Antibody mutations against an OmpR/PhoB-type domain

The target is an OmpR/PhoB-type domain-containing protein from Pseudomonadota, and the binder is an antibody Fv. All structures and binding outcomes here come from computation, not measurement.

Target sequence: MGLNPQQLLAFGRFRLDTSRGLLYRDGAPVTLGSRARVLLVLLVERAGEVLSHRELERAVWPRAVDGSNLRAQVIRLRRALDDGEEGRRYIANVARRGYSFVGEVERVSMG

Starting design: VH: QVQLQQSGADLVRPGASVKLSCTASGFSVTDHYIHWVKQRPEQGLEWIGRIYTFSGSIKYAPKFQDKATLTADTSSNTAYLQLSSLTSEDTAVYYCGRGILLSSWGQGTTLTVSS VL: DIVMTQSQKLMSTSVGDRVSITCKASQIIDELLAWYQQKPGQSPKPLIYLASNRHTGVPDRFTGSGSGTDFTLTINNVQSDDLADYFCLQQSQDPRTFGAGTKLELK

Folding the sequences together gives this model.
């Protein structure tokens, strides 16, 4: 028995393959840049936790980089997730602390 | 369709322990945060803690750190609140709730601690 | 711990009125504030999440507003069915903490 890559993390109409960083909306792939993928996986895997700006920056930019912009990546994620549409919220800002994923997450099989 | 069904009212003696149950239907108890909340008329609502079995994360309010133990049983789809060394201060209604934002609540369990 | 203050414990109103119930946090909690309604003998019912988003099935006469430290639940066109206790809850930091509640009653 090995790892089962058929497991996904589900929230709303989205499904996330955390091992590959692939996001699906209603079964169709959603394009994400490499930085946004890392950010989304970390936030969803630790849903309900407040992740600090520093922690998120270190995960997304493990080497010091010019022009890193965590806020810009959050904006891109919110857009990809339709965050705020129909009253749904996924990524909450926690002032002076960081961000938290507030969508309900569960494990599902790819079927 | 999402429901949390709590165990019935209980009457216990001081010094004893009790284990209150919260059975989920419509979802897996292991895939969601389960919170516990205490309500007394004079003290209002107090958050006891939460368990997220998927990650193994358990958190308690400091006031309940030495009073409460949160567990969950995947096979019965049930979360538990164990209260130890009961006193009259533990007489309350206890609620379980589901979700990061505490969006669903069980019906409550009345616990009475009396000599 | 973050202290949530509901300064009015009891508010008297009439059917058709507009009432505002306030909740103040002892420190910034952004929009991580929920409102619950509770009637005697019942569990709390979710009304508002993330300060301003109505939960499914909540009438649109219930409106949440505010951010940071000052929050308001507004009930327009109060109905007799709205007579209940109302609690805020901050979800910014554990331990999560509730306001002491505001009881809405009919004049």
């Amino acid at each position: 028995m090995g790892l089962n890559p058929q497991q996904l993390l589900a929230f709303g109409r989205f499904r996330l393959d955390t091992s590959r960083g692939l996001l699906y909306r209603d079964g169709a792939p959603v394009t994400l840049g490499s930085r946004a993928r890392v950010l989304l996986v970390l936030l969803v895997e630790r849903a309900g936790e407040v992740l600090s700006h520093r922690e998120l920056e270190r995960a997304v930019w493990p080497r010091a980089v010019d022009g890193s912009n965590l806020r810009a990546q959050v904006i891109r994620l919110r857009r990809a997730l339709d965050d705020g549409e129909e009253g749904r919220r996924y990524i909450a800002n926690v002032a002076r602390r960081g961000y938290s994923f507030v969508g309900e997450v569960e494990r599902v099989s790819m079927g | 369709q999402v429901q949390l069904q709590q165990s019935g009212a209980d009457l216990v003696r001081p010094g004893a322990s009790v284990k209150l149950s919260c059975t989920a239907s419509g979802f897996s108890v292991t895939d969601h945060y389960i919170h516990w909340v205490k309500q007394r008329p004079e003290q209002g609502l107090e958050w006891i803690g939460r368990i997220y079995t998927f990650s193994g994360s358990i958190k308690y309010a400091p006031k309940f750190q030495d009073k409460a133990t949160l567990t969950a049983d995947t096979s019965s789809n049930t979360a538990y609140l164990q209260l130890s060394s009961l006193t009259s201060e533990d007489t309350a209604v206890y609620y379980c709730g589901r979700g990061i934002l505490l969006s669903s609540w069980g019906q409550g369990t009345t616990l009475t601690v009396s000599s | 711990d973050i202290v949530m203050t509901q300064s009015q414990k009891l508010m008297s109103t009439s059917v058709g009125d507009r009432v505002s119930i306030t909740c103040k946090a002892s420190q910034i909690i952004d929009e991580l504030l929920a409102w619950y309604q509770q009637k005697p003998g019942q569990s709390p019912k979710p009304l508002i999440y993330l300060a301003s988003n109505r939960h499914t099935g909540v009438p649109d006469r219930f409106t949440g507003s505010g951010s940071g430290t000052d929050f308001t639940l507004t009930i327009n066109n109060v109905q007799s069915d709205d007579l209940a206790d109302y609690f805020c809850l901050q979800q910014s930091q554990d331990p999560r903490t509730f306001g002491a509640g505001t009881k809405l009653e009919l004049k």

Numbering is sequential along each chain. Antibody residues are marked heavy or light, and unmarked residues are the target's.

The starting design sits across several target strands and loops. Heavy Ile100 and heavy Leu101 in CDR-H3 rest on Val102, heavy His32 hydrogen-bonds to Glu104 and Glu106, and heavy Phe54 lies against Arg107. The light chain reaches Arg89 and the stretch from Val94 to Arg97. Each variant is compared with its parent, the best design so far.

Variant 1. Problem: Heavy Tyr33 (CDR-H1) hydrogen-bonds to the Ala47 backbone, and heavy Gly99 (CDR-H3) grazes Glu104. Heavy Ile100 nestles against Ala47, Gly48 and Val102, its backbone bonded to Glu104. Do heavy Y33F, G99H and I100V weaken predicted binding? Solution: Yes, greatly, and no reliable pose emerges. The lost hydroxyl, added bulk or shortened hydrophobic side chain could each be responsible.

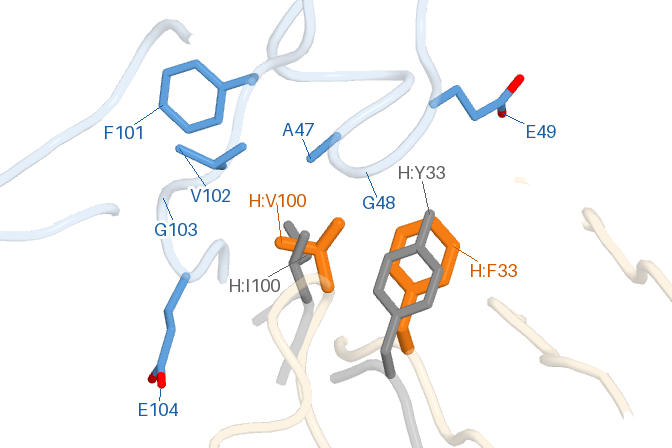
Heavy I100V and Y33F near Ala47, Gly48 and Val102, with old side chains gray, new ones orange and target residues blue. The close-ups each come from a single predicted structure, whose polar contacts are dashed; a bond that most other predictions lack is treated as absent in the text.

Variant 2. Problem: Light Asn53 (CDR-L2) brushes Gly87 and Arg89, while the backbone of light Ser92 (CDR-L3) bonds to Arg97. Is predicted binding better with light N53P and S92A plus heavy I100Y, at the Val102 contact? Solution: No, far worse, and the model cannot place the antibody confidently. Tyrosine may fit poorly or proline may distort its loop.

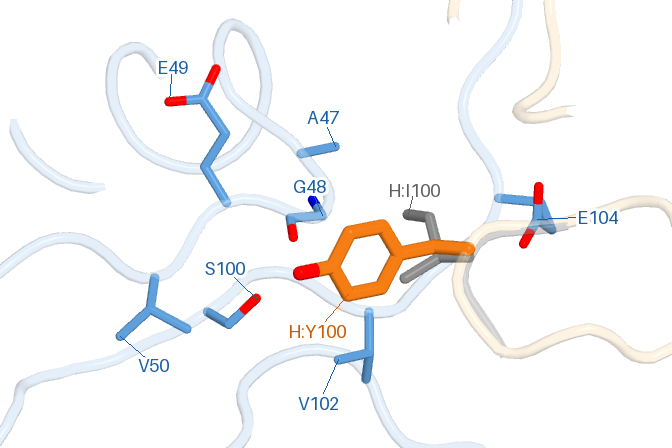
Heavy I100Y near Ala47, Gly48 and Val102, overlaid on the parent's pose.

Variant 3. Problem: Light Leu32 (CDR-L1) only skims Ala92, Asn93 and Val94. Would dropping light L32F from the panel mean missing a better binder? Solution: No, predicted binding declines sharply, with no dependable pose. The larger ring may not be accommodated in this parent, though the contacts do not show why.

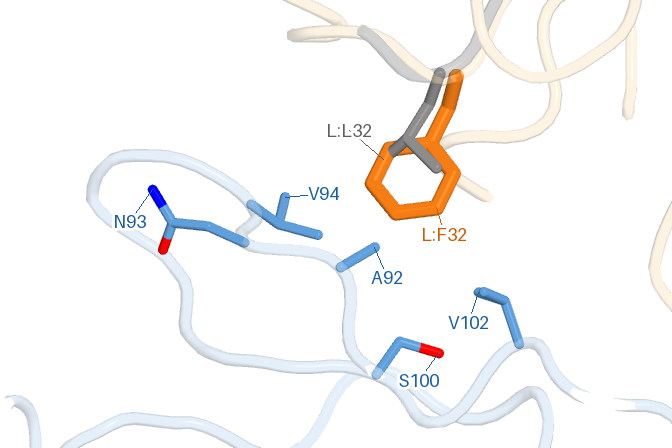
Light L32F beside Ala92, Asn93 and Val94.

Variant 4. Problem: Light Glu31 (CDR-L1) forms a salt bridge with Arg89, while heavy Gly99 and heavy Ile100 adjoin Glu104. With light E31Q and heavy G99Y and I100L, would you expect a stronger or weaker binder? Solution: Much weaker in the model, and its placement is uncertain. Removing the charge and reshaping CDR-H3 are both plausible causes.

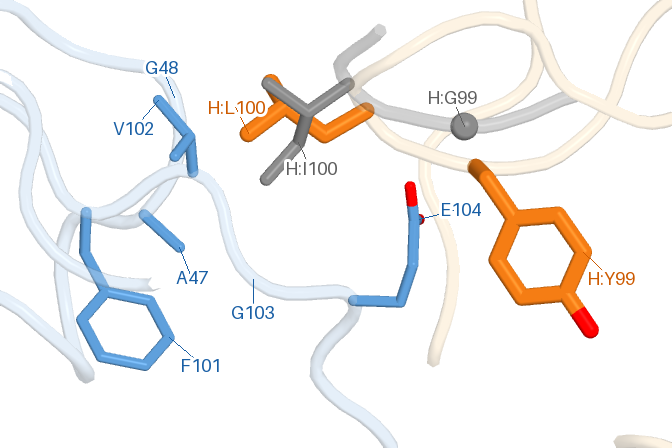
Heavy I100L and G99Y near Val102 and Glu104.

Variant 5. Problem: Heavy Thr30 (CDR-H1) makes no lasting contact, and heavy Phe54 (CDR-H2) lies against Arg107. Light Asp30 (CDR-L1) touches Val94 and Ala95 and bonds to the latter's backbone. Are heavy T30R and F54Y with light D30S deleterious to predicted binding? Solution: No, they are advantageous, and this variant becomes the parent. Heavy Arg30 finds no steady partner, and heavy Tyr54 keeps a ring against Arg107. Light Ser30 retains the backbone bond with less bulk, perhaps allowing the new packing of light Leu32 on Val94. No single mutation can be credited.

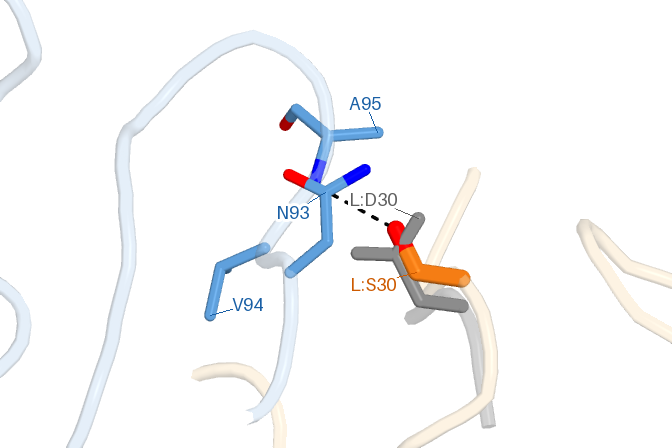
Light D30S beside Val94 and Ala95.

Variant 6. Problem: Heavy Ser28 (CDR-H1) has no regular partner, heavy Tyr54 rests on Arg107, and light Ser30 bonds to Ala95. Can you tell whether heavy S28T and Y54F with light S30D improve or worsen predicted binding? Solution: They worsen it. Heavy Thr28 stays unengaged, and the two reverted residues resume their original contacts. Heavy Arg98 gains a salt bridge to Glu106, but light Leu32 loses its packing on Val94, which may matter more.

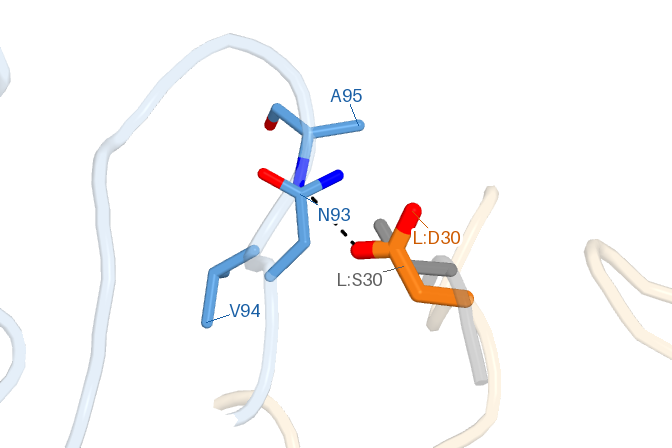
Light S30D beside Val94 and Ala95.

Variant 7. Problem: Heavy Ser28 still lacks a steady contact. Does heavy S28T alone weaken predicted binding? Solution: No, it looks unaffected, and the parent stays. The threonine merely grazes Glu106. This suggests that one or both reversions caused the decline in variant 6.

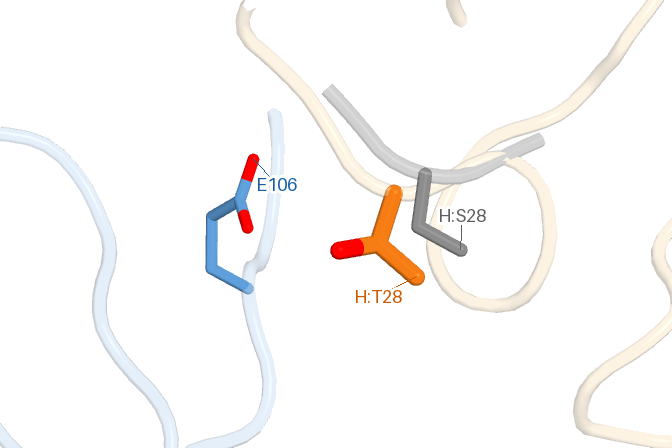
Heavy S28T near Glu106.

Variant 8. Problem: Heavy Asp31 (CDR-H1) lightly touches Val105 through Arg107, heavy Gly99 skims Glu104, and heavy Ile100 sits on Val102. Is predicted binding better with heavy D31A, G99I and I100L? Solution: No, far worse, without a trustworthy pose. CDR-H3 may need glycine's compactness or isoleucine's branching, but the mutations are not separated.

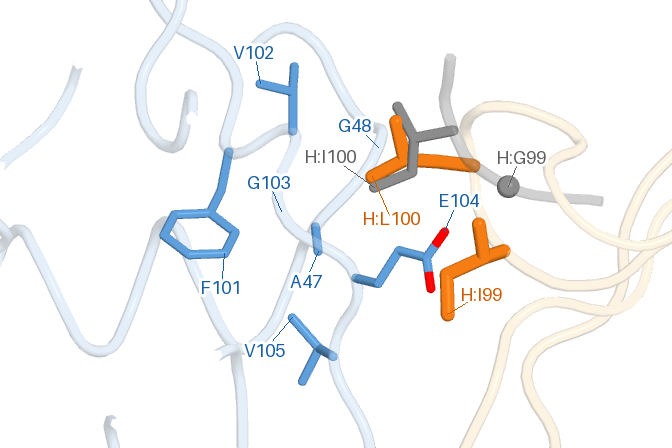
Heavy I100L and G99I near Val102 and Glu104.

Variant 9. Problem: Light Glu31 pairs with Arg89. Would leaving out light E31N mean missing a better binder? Solution: No, predicted binding falls steeply and the pose becomes unreliable. Asparagine is shorter and neutral, so the salt bridge probably matters, which also fits the glutamine in variant 4.

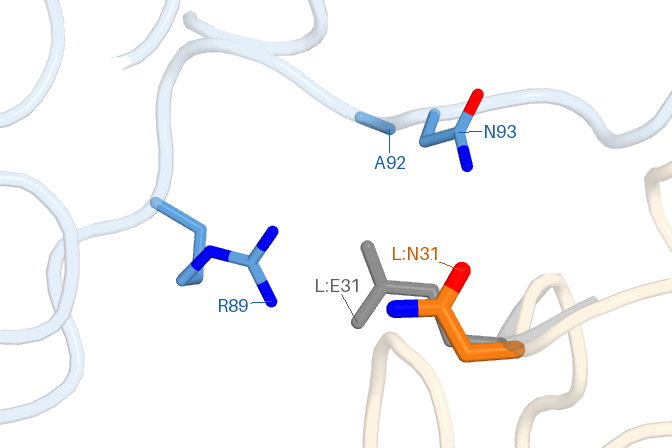
Light E31N near Arg89, overlaid on the parent's pose.

Variant 10. Problem: Heavy His32 (CDR-H1) bonds to Glu104 and presses against it and Glu106. Heavy Asp31 and heavy Gly99 brush the same stretch. Would heavy D31G, H32N and G99N make a stronger or weaker binder? Solution: Far weaker, by prediction, with no clear placement. Asparagine may not replace the histidine ring between the glutamates, though heavy Gly99 is again changed too.

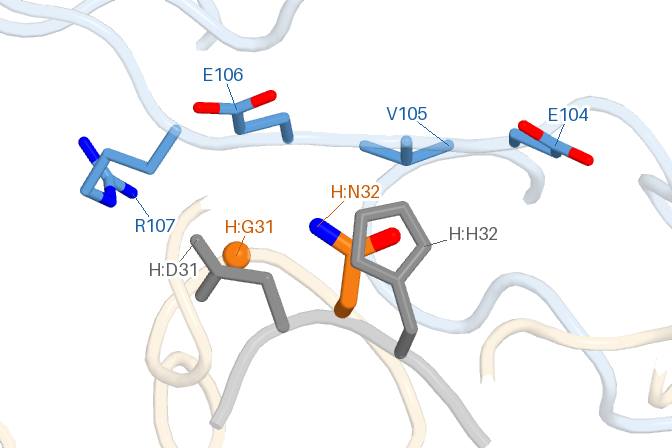
Heavy H32N and D31G along Glu104 to Arg107.

Variant 11. Problem: Heavy Tyr33 contacts Ala47 and Gly48, heavy Leu101 rests on Val102, and light Ile28 (CDR-L1) skims Ala95 and Arg96. Are heavy Y33S and L101T with light I28R deleterious to predicted binding? Solution: Yes, severely, and the model settles on no convincing pose. Smaller polar residues may sacrifice packing, and the new arginine could repel Arg96.

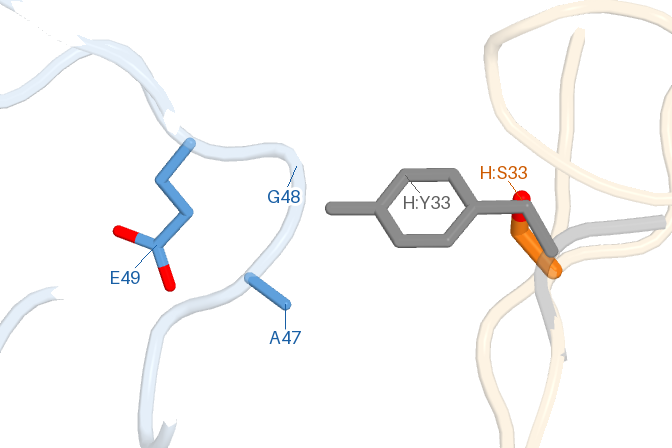
Heavy Y33S near Ala47 and Gly48, overlaid on the parent's pose.

Variant 12. Problem: In CDR-L3, light Ser92 bonds through its backbone to Arg97, which light Gln93 barely reaches. Heavy Ser28 is unengaged. Do light S92L and Q93E with heavy S28T improve or worsen predicted binding? Solution: They improve it, and all are carried forward. Light Leu92 packs against Val94 and Arg97, light Glu93 forms a salt bridge with Arg97, and heavy Thr28 now hydrogen-bonds to Glu106. These gains apparently outweigh the loosening of heavy Tyr33 and light Leu32, and the approach of heavy Asp31 to the like-charged Glu106. Heavy S28T was neutral alone, but its share here is unknown.

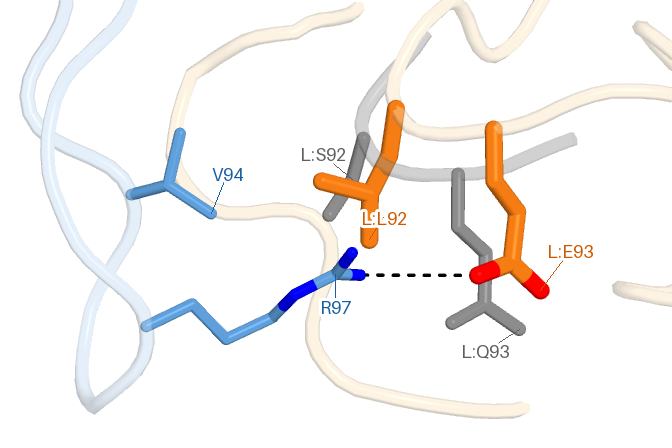
Light S92L and Q93E beside Val94 and Arg97.

Variant 13. Problem: Light Leu32 now only brushes Ala92 and Val94. Does light L32F weaken predicted binding in this parent? Solution: No, it strengthens it, giving the new parent. The ring covers Ala92, Val94 and Val102, a hydrophobic patch that leucine hardly reached. The same mutation fared badly in variant 3, so the intervening changes probably let the ring fit, though which ones is unclear.

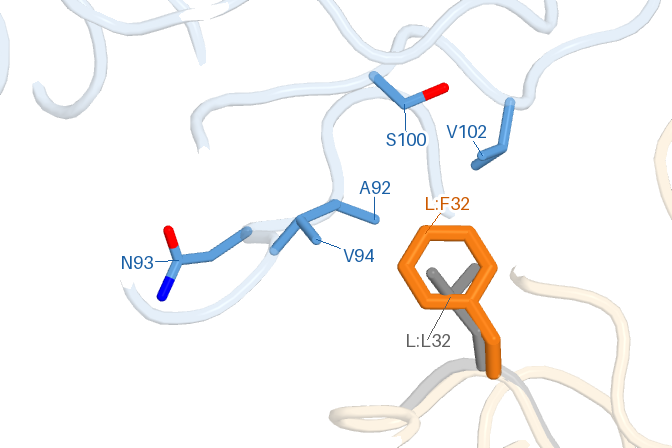
Light L32F beside Ala92, Val94 and Val102.

Variant 14. Problem: Heavy Tyr33 skims Ala47 through Glu49. In CDR-H2, heavy Tyr52 hydrogen-bonds to Arg107 and heavy Tyr54 lies against it. Is predicted binding better with heavy Y33K, Y52S and Y54I? Solution: No, much worse. The lysine only grazes Ala47, the serine loses contact, and the isoleucine scarcely meets Arg107. Heavy His32 also loses its Glu104 bond, and heavy Leu101 its Val102 packing. Removing the rings around Arg107 may loosen the whole heavy chain's hold.

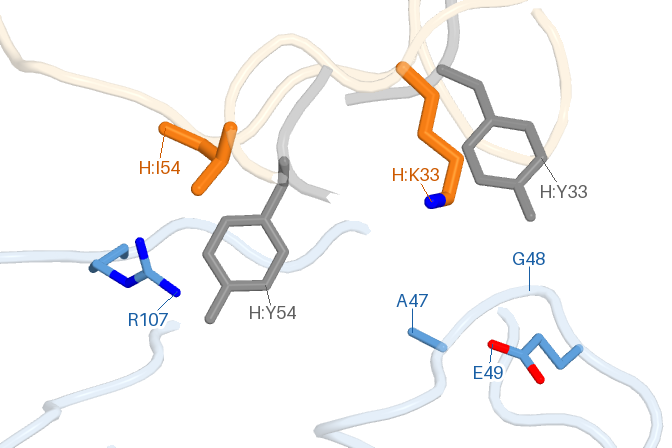
Heavy Y54I and Y33K with Arg107 and Ala47 to Glu49.

Variant 15. Problem: Heavy Arg30 grazes Arg107, light Ile29 (CDR-L1) has no steady contact, and light Phe32 covers the Val94 patch. Would omitting the variant with heavy R30I and light I29V and F32L mean missing a better binder? Solution: No, predicted binding declines. The new isoleucine and valine find no partners, and light Leu32 barely reaches the patch. Heavy Tyr33 regains its contacts and heavy Asp31 pairs with Arg107, while heavy His32 packs less on Glu104. Given variant 13, losing the ring is the likeliest cause.

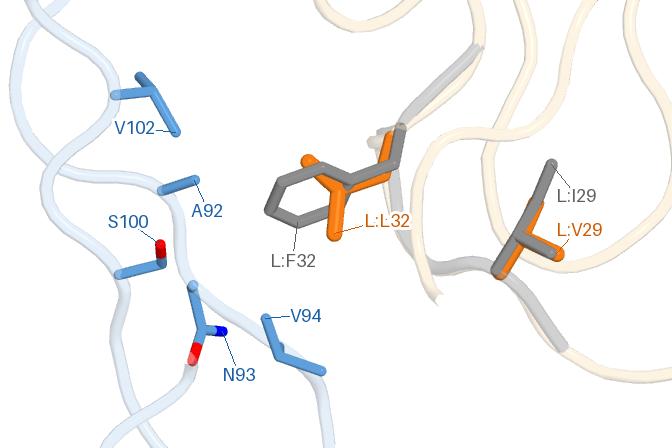
Light F32L and I29V near Ala92, Val94 and Val102.

Variant 16. Problem: Heavy Ile100 still sits against Ala47, Gly48 and Val102, its backbone bonded to Glu104. Would heavy I100G give a stronger or weaker binder? Solution: Much weaker in the prediction, with no credible pose. Glycine presumably leaves a gap and makes the loop more flexible.

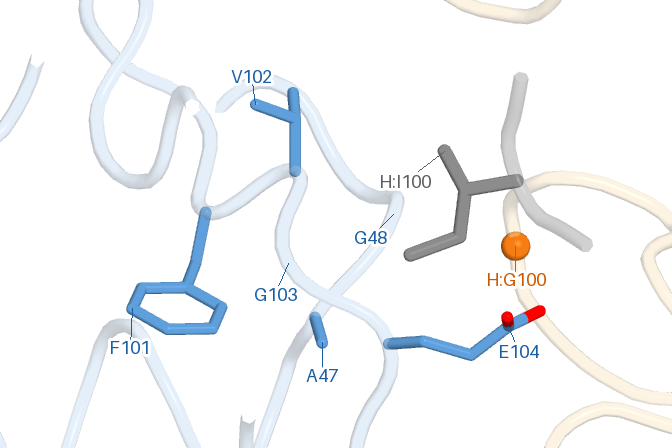
Heavy I100G near Ala47, Gly48 and Val102.

Variant 13 is the best overall, with a confidently modelled interface and far better predicted binding than the start. It carries heavy S28T, T30R and F54Y and light D30S, L32F, S92L and Q93E.

Final design: VH: QVQLQQSGADLVRPGASVKLSCTASGFTVRDHYIHWVKQRPEQGLEWIGRIYTYSGSIKYAPKFQDKATLTADTSSNTAYLQLSSLTSEDTAVYYCGRGILLSSWGQGTTLTVSS VL: DIVMTQSQKLMSTSVGDRVSITCKASQIISEFLAWYQQKPGQSPKPLIYLASNRHTGVPDRFTGSGSGTDFTLTINNVQSDDLADYFCLQQLEDPRTFGAGTKLELK

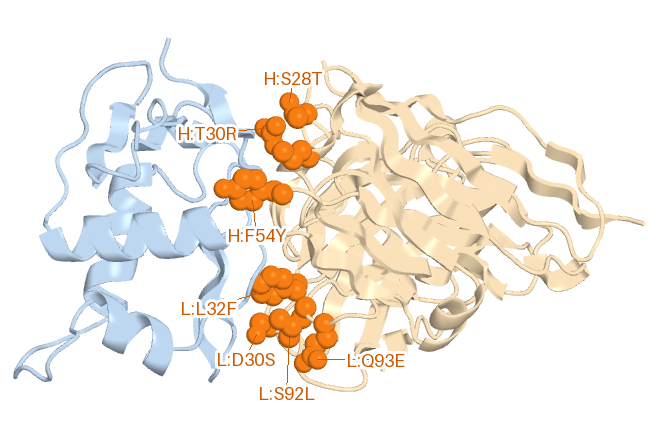
The final complex, with the target pale blue, the binder pale orange and side chains that differ from the start as orange spheres.

The predictions favor a hydrophobic center, with heavy Ile100 and heavy Leu101 on Val102, light Leu92 on Val94, and light Phe32 spanning both once its surroundings permit. Around it, they favor acidic side chains at light 31 and 93 for Arg89 and Arg97, and a small hydrogen-bonding serine at light 30 for Ala95. Heavy Thr28 and heavy His32 supply hydrogen bonds along Glu104 and Glu106, and tyrosines at heavy 52 and 54 meet Arg107.

The changes most clearly disfavored are removing the heavy Ile100 side chain and replacing light Glu31 with a short neutral residue. Every variant that enlarges heavy Gly99, replaces heavy Tyr33, or puts valine, leucine or tyrosine at heavy 100 also fares badly in the predictions, though always alongside other mutations.